Editing a nanobody against a Gfo/Idh/MocA family protein

The target is a Gfo/Idh/MocA family protein from Alteromonadales, possibly one domain of it: MTRINWGIVSTGRIAALFCQDLAFSANSHLYAVAARQQTDADVFAKQYGAEKAYQGYQALFDDPEVDIVYIATPHNFHFQQAYDALMAGKHVL

The starting nanobody, numbered sequentially along its chain: QVQLVESGGGSVQAGGSLRLSCAASGTTDRIKAWGWFRQAPGKEREGVAALDLIIGRTYYADSVKGRFTVSLDNAKNTVYLQMNSLKPEDTALYYCAAKERVKAFEDPFANYDYWGQGTQVTVSA

This is the structural model for those sequences.
């Protein structure tokens, strides 16, 4: 059974709700999370079981093991972050 | 490491059907896309059908749309190519392929990592 590796941008409530829903998918895995602060990413990764915790979003986009990115930041940042993810070859949700 | 073994090739008359199978073994959890390719004598290998598992989409070459169907049996780690309404122009060596990474907007027939040995399909007039 294939494993689809998700990267999560942001560690807020929207990100948390998404990670809770992701746990019910047999072929989707929480692989990586990114936040502006390393401590936020580390805490979130420990809580939800992500393998990687990044400070800054570009490091997540550049990880070749990430297949698809969920962007959970406020609406006004969403376009630039989606663009950066797509330019790194990532699918975006 | 993934190994791919094709089967189901053979000879049929035009208008007939065949179903190709491709059994995968090894680290099959890393496969993100499957492809079927074919190569006729004196021609370059071409993509026929592909299955992208990240977005759940199938792709077909224009020459086979409506006649060929790609599908996956996850329990058996086996991908199939159902070939209906076969034509002499479909005569070729058919290859199964798999890849571990799919980039957004990538050609669905590009950058395959693993290849089977091929199975011959011959369609007589």
């Amino acid at each position: 059974m294939t494993r689809i590796n998700w990267g999560i941008v942001s560690t807020g409530r929207i990100a948390a709700l998404f990670c809770q829903d992701l746990a019910f998918s047999a072929n989707s895995h929480l692989y990586a999370v990114a936040a502006r602060q390393q401590t936020d990413a580390d805490v979130f990764a420990k809580q939800y079981g992500a393998e990687k915790a990044y400070q800054g979003y570009q490091a997540l986009f550049d990880d070749p093991e990430v297949d698809i990115v969920y962007i959970a930041t406020p609406h006004n940042f969403h376009f630039q972050q989606a663009y950066d993810a797509l330019m790194a070859g990532k699918h975006v949700l | 490491q993934v190994q791919l073994v094709e089967s189901g090739g053979g000879s049929v008359q035009a208008g007939g059907s065949l179903r190709l199978s491709c059994a995968a073994s090894g680290t099959t959890d890393r496969i993100k896309a499957w492809g079927w390719f074919r190569q006729a004598p004196g021609k370059e290998r071409e993509g026929v059908a592909a299955l992208d598992l990240i977005i759940g989409r199938t792709y077909y070459a224009d020459s086979v749309k409506g006649r060929f169907t790609v599908s996956l049996d996850n329990a058996k780690n086996t991908v199939y190519l159902q070939m209906n309404s076969l034509k002499p122009e479909d005569t070729a060596l058919y290859y199964c392929a798999a890849k571990e990474r799919v980039k957004a907007f990538e050609d669905p027939f590009a950058n395959y990592d693993y290849w089977g040995q091929g199975t011959q399909v011959t369609v007589s007039a």

All structures and binding changes here are computed rather than measured, with each outcome reflecting how a prediction model rates that variant's interface.

What do D29S and I55L do to the starting nanobody? Its D29, in CDR1, makes backbone hydrogen bonds with target T2 and R3, while I55, in CDR2, rests against target H91.

Result: Predicted binding is about the same, and the start remains the current lead. S29 keeps only the R3 bond, and L55 still meets H91. Binder I54 gains target I68 while binder A104 loses H91, so small gains and losses may cancel.

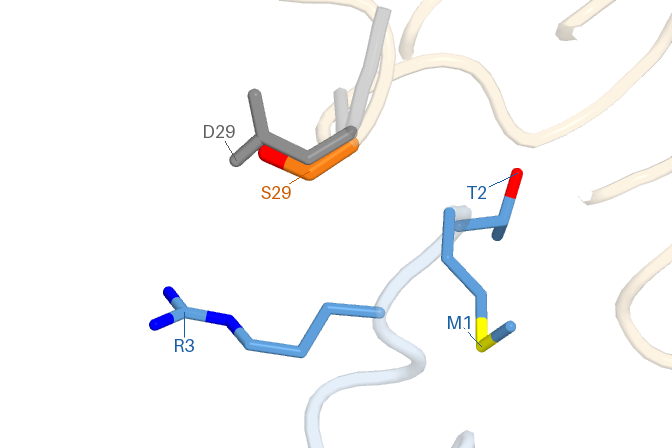
D29S beside target M1, T2 and R3, with the old side chain gray, the new one orange and target residues blue. These views use one predicted model apiece and draw its polar contacts as dashes; only those that persist from model to model count as bonds in the text.

How about D52Y with L53V, both in CDR2? D52 only grazes target H91, and L53 lies against target T2.

Result: The design scores far below the current lead, with no reliable placement on the target. Tyrosine may be too bulky, or valine too short to reach T2.

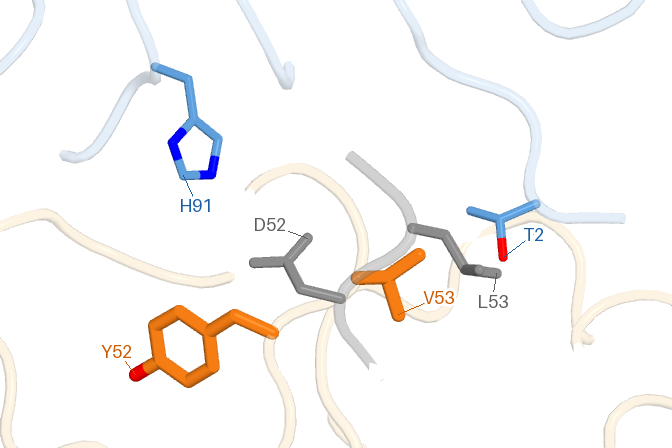
L53V and D52Y with target T2 and H91.

Suppose D52L is paired with A104Q? D52 brushes target H91; A104, in CDR3, touches that histidine and shares a backbone hydrogen bond with target G89.

Result: Binding is predicted to weaken sharply, and the complex becomes uncertain. Leucine removes a polar group near H91 and glutamine adds bulk there; either could be responsible.

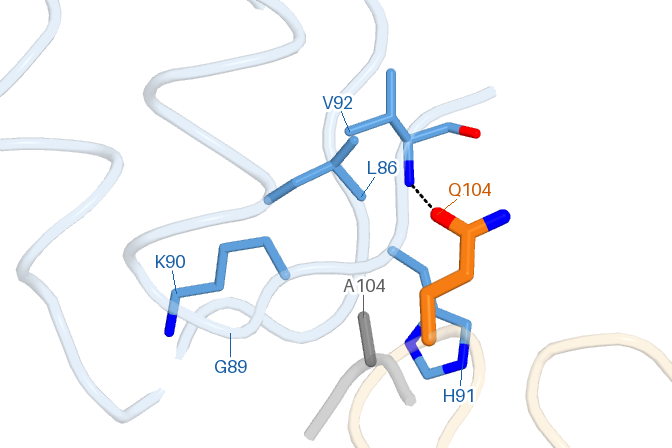
A104Q among target L86, G89, K90, H91 and V92.

What follows from I54N and R101Q? In CDR2, I54 presses against target D67 and H91. In CDR3, R101 lies on target P64 and forms a salt bridge with target E65.

Result: This pair comes out far behind in the prediction, without a dependable binding mode. Giving up a hydrophobic side chain and a positive charge together plausibly removes too much support.

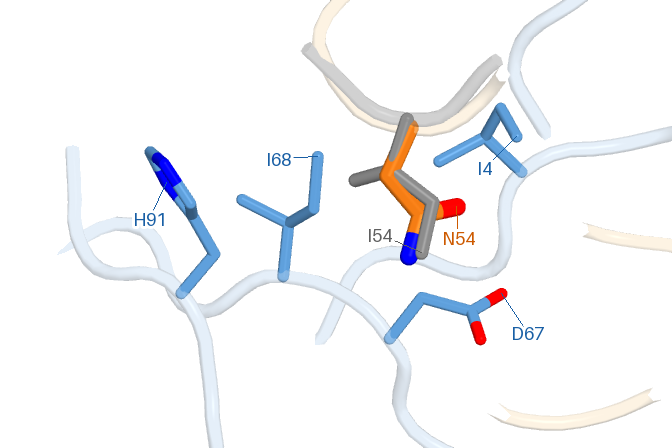
I54N near target I4, D67, I68 and H91.

And D52N alone? The aspartate sits at the edge of contact with target H91.

Result: The predicted effect is positive, and this design becomes the current lead. N52 hydrogen-bonds to H91, and binder I54 now reaches target I68. Asparagine keeps aspartate's size but drops the charge and can donate a hydrogen bond, which probably suits the histidine.

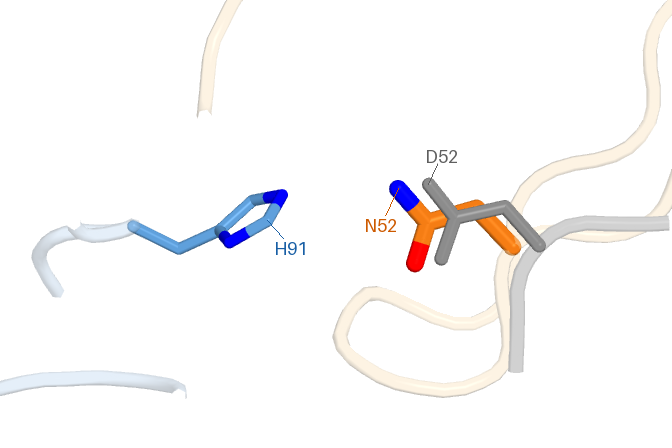
D52N next to target H91.

With N52 in place, what do K103R and A104S do in CDR3? K103 touches target G89, while A104 bonds to the G89 backbone and contacts target H91.

Result: The design is predicted to bind better, and both edits join the current lead. The old contacts remain, R103 adds a hydrogen bond to the backbone of target A88, and S104 adds bonds to the backbones of target L86 and K90. Satisfying exposed backbone groups may explain the gain, though neither edit can be credited alone.

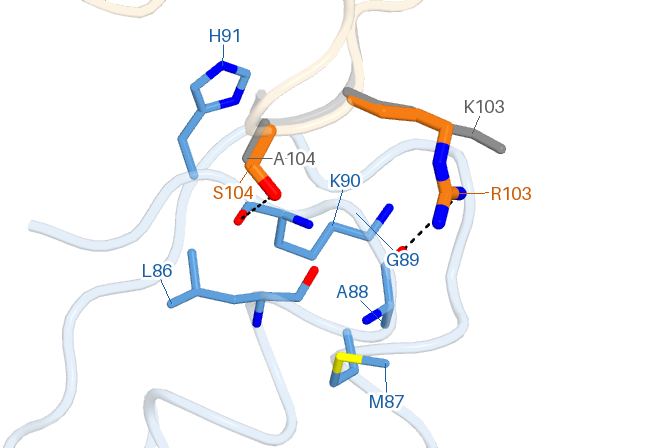
A104S and K103R along target L86 through H91.

How does the nanobody respond to N52H and L53M? Its N52 hydrogen-bonds to target H91, and its L53 leans on target T2.

Result: It scores below the current lead. M53 still meets T2, but H52 makes no lasting contact and binder I55 loses H91. The weakened hold on that histidine is the likelier cause.

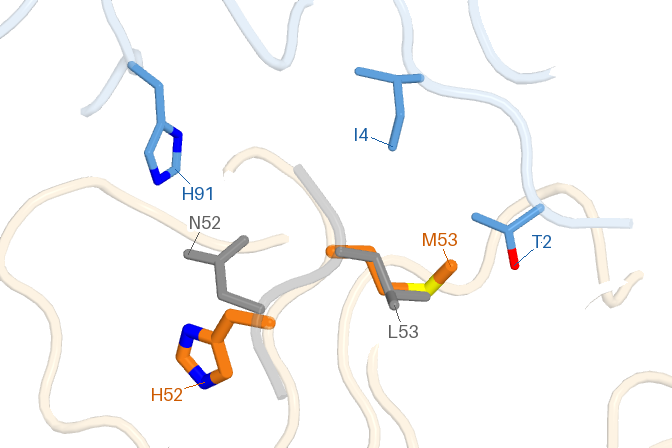
L53M and N52H with target T2, I4 and H91.

What if D29E accompanies S104A? D29 bonds with target T2 and R3; S104 bonds to the backbones of target L86, G89 and K90 and touches target H91.

Result: The prediction hardly moves, so the current lead stays. E29 retains only the R3 bond, and A104 keeps only G89 and H91. The serine's extra bonds thus seem dispensable, hinting that R103 mattered in the earlier gain, although D29E clouds the comparison.

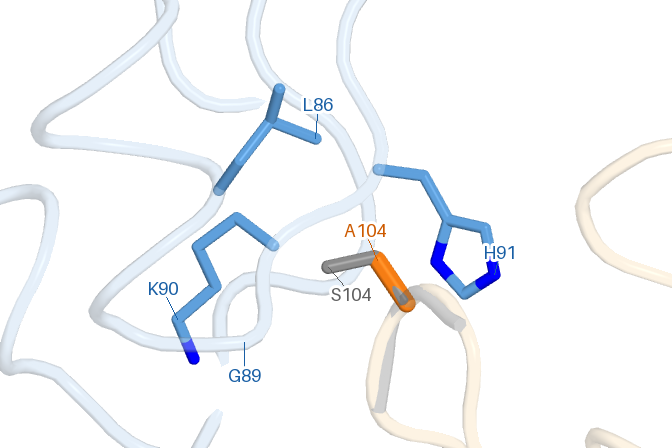
S104A beside target L86, G89, K90 and H91.

Where do D29N and I54M take us? D29 holds target T2 and R3 through backbone bonds, and I54 now nestles among target I4, D67, I68 and H91.

Result: The predicted effect is strongly negative, and no trustworthy complex emerges. Since position 29 has tolerated serine and glutamate, suspicion falls on methionine, which may fit less snugly than branched isoleucine.

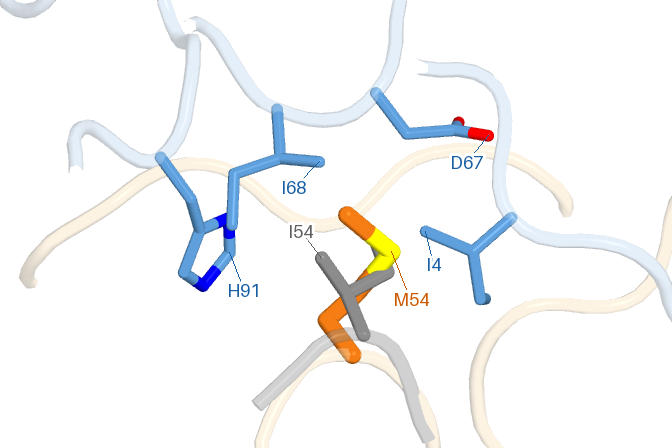
I54M among target I4, D67, I68 and H91.

What does S104E do by itself? The serine contacts target H91 and hydrogen-bonds to the backbones of target L86, G89 and K90.

Result: The edit is predicted to weaken binding. E104 keeps the G89 bond, lies against L86 and H91, and even hydrogen-bonds to H91, but loses the L86 and K90 bonds. Alanine lacked those too, so glutamate's size or charge near backbone carbonyls is the more probable problem.

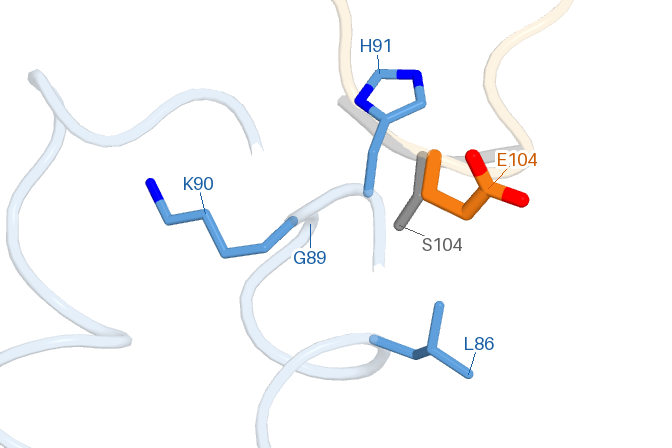
S104E with target L86, G89, K90 and H91.

How does I31M fare in CDR1? I31 makes a backbone hydrogen bond with target T2.

Result: It comes out level in the prediction and is not kept. M31 only skims T2, and the binder's framework residues N74 and N77 lose their bonds to target T2 and M1. These bonds apparently contribute little, or something compensates for them.

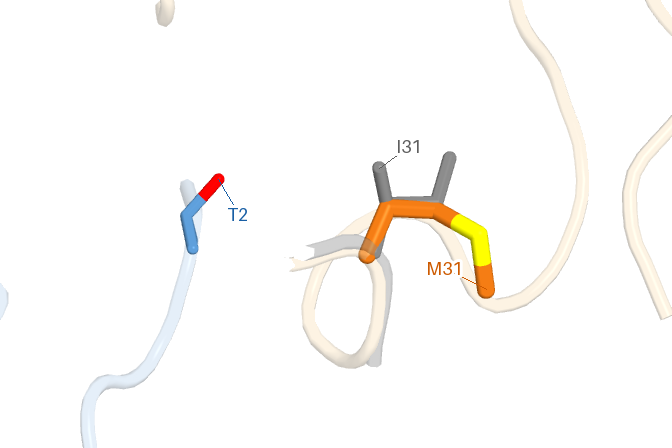
I31M beside target T2.

What about R101F together with S104T? R101 contacts target P64 and pairs with target E65; S104 bonds along target L86, G89 and K90 and touches H91.

Result: Predicted binding is essentially unchanged, and the current lead stands. F101 stays on P64 without the salt bridge. T104 keeps the G89 bond but trades the other bonds for close packing, and binder K32 loses target I4. The E65 bridge from position 101 therefore looks replaceable.

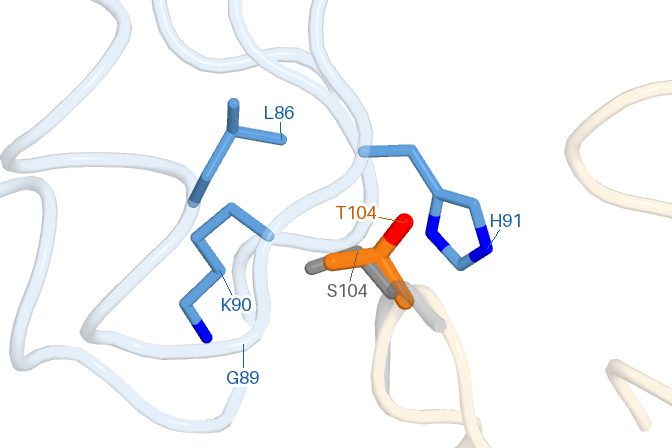
S104T against target L86, G89, K90 and H91.

What happens with R30E and I54E? R30, in CDR1, forms a salt bridge with target E65, while I54 sits among target I4, D67, I68 and H91.

Result: The design is predicted to bind far worse and cannot be placed with confidence. Each edit would put a negative charge near a target acid, E65 or D67, so repulsion is a plausible cause, along with lost hydrophobic contact.

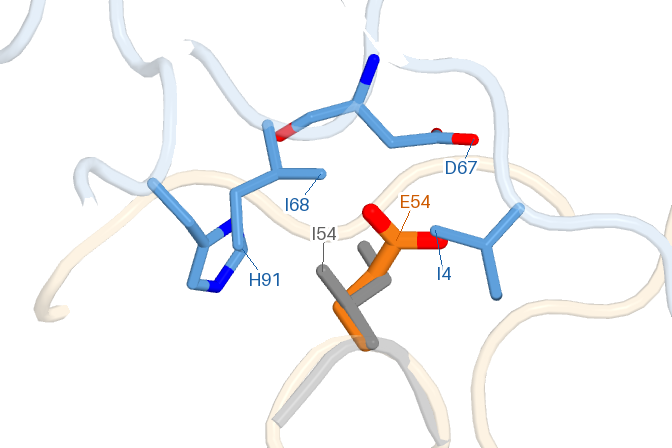
I54E laid onto the earlier design's pose, near target I4, D67, I68 and H91.

How do D29Q and F105D compare with the current lead? D29 makes backbone bonds with target T2 and R3, and F105, in CDR3, rests on target L86.

Result: The pair comes out ahead in the prediction and becomes the current lead. Q29 keeps both bonds, D105 has no persistent target contact, and binder K32 and S104 lose their respective contacts with target I4 and L86. The contacts do not explain this gain, and neither edit is isolated.

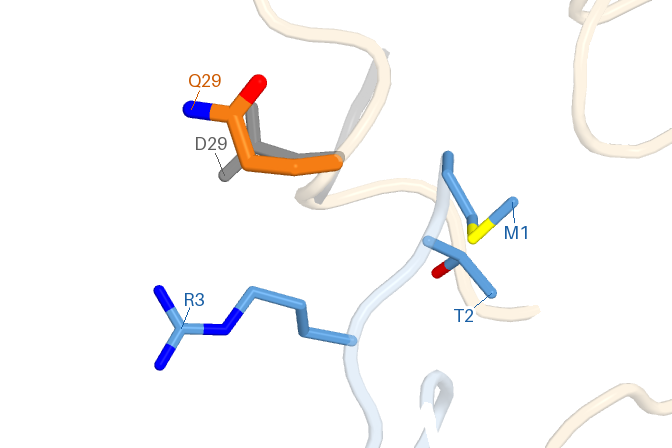
D29Q beside target M1, T2 and R3.

On that background, what does I31H do? The isoleucine has a backbone hydrogen bond with target T2.

Result: Here the predicted effect is negative, and I31 stays. H31 keeps the bond and binder Q29 gains target M1, so the contacts offer no explanation. Since methionine was tolerated, a polar ring may suit this loop less well than a hydrophobic chain.

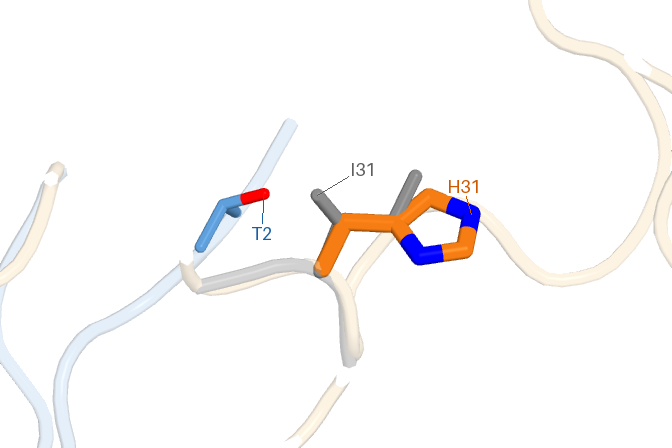
I31H next to target T2.

What about K32F, also in CDR1? K32 lies against target D67 and forms a salt bridge with it.

Result: The design scores far below the current lead and has no convincing bound position. Phenylalanine cannot pair with the aspartate, and its ring may crowd the site. As a lone edit, it marks K32 as important to the prediction.

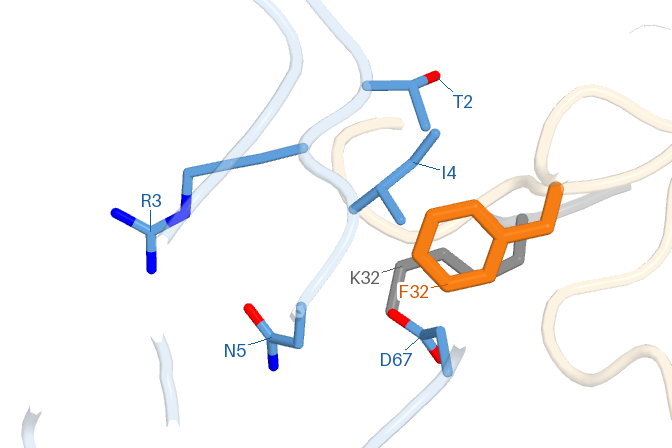
K32F near target T2, R3, I4, N5 and D67.

And N52Y with V102D? N52 hydrogen-bonds to target H91, and V102, in CDR3, sits against the same residue.

Result: Predicted binding falls steeply, leaving the arrangement of the complex in doubt. Both edits probably disturb the surroundings of H91, one through bulk and the other through charge.

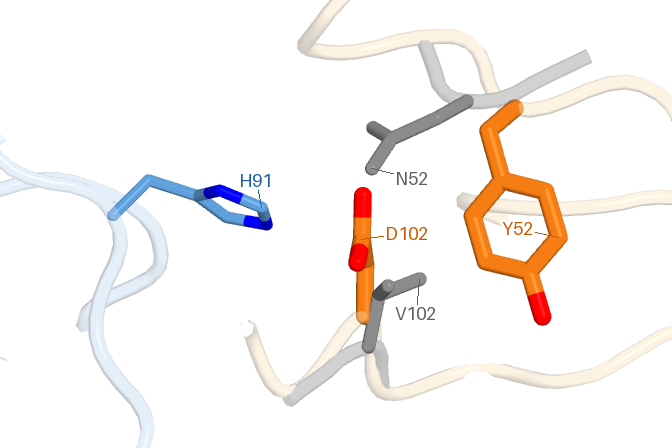
V102D and N52Y around target H91.

The best design overall carries D29Q, D52N, K103R, A104S and F105D. It scores far above the start, with a confidently predicted interface, although R103's bond to target A88 no longer appears.

Its sequence is: QVQLVESGGGSVQAGGSLRLSCAASGTTQRIKAWGWFRQAPGKEREGVAALNLIIGRTYYADSVKGRFTVSLDNAKNTVYLQMNSLKPEDTALYYCAAKERVRSDEDPFANYDYWGQGTQVTVSA

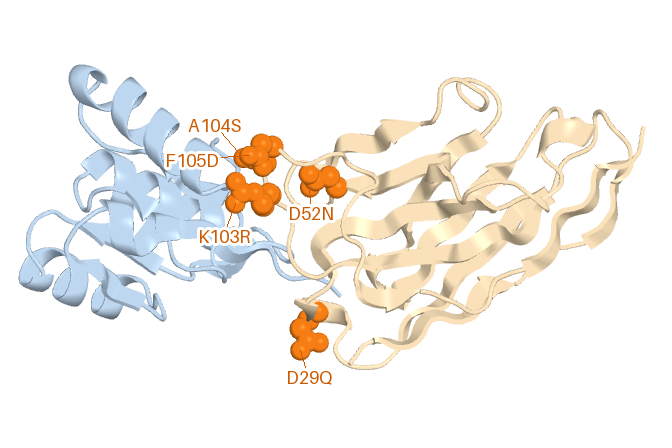
The final complex, with the target pale blue, the binder pale orange and side chains that differ from the start as orange spheres.

What, then, does this target want? The predictions favor positive charge facing its D67 and E65, most clearly binder K32 and probably R30, while R101 seems more flexible. Around target H91 they favor a small, neutral hydrogen-bonding residue at binder position 52, with hydrophobic side chains at 54, 55 and 102. Isoleucine looks the safest choice at 54, though every replacement came with another edit.

Along the target's G89 loop, the predictions favor binder R103 with a small, uncharged residue at 104. At the target's T2 and R3, the binder relies largely on backbone bonds, so position 29 accepts several polar residues; Q29 does best in company with D105. They argue against phenylalanine at 32, histidine at 31 and glutamate at 104 and, less certainly, against bulky residues at 52 and acids at 30, 54 or 102.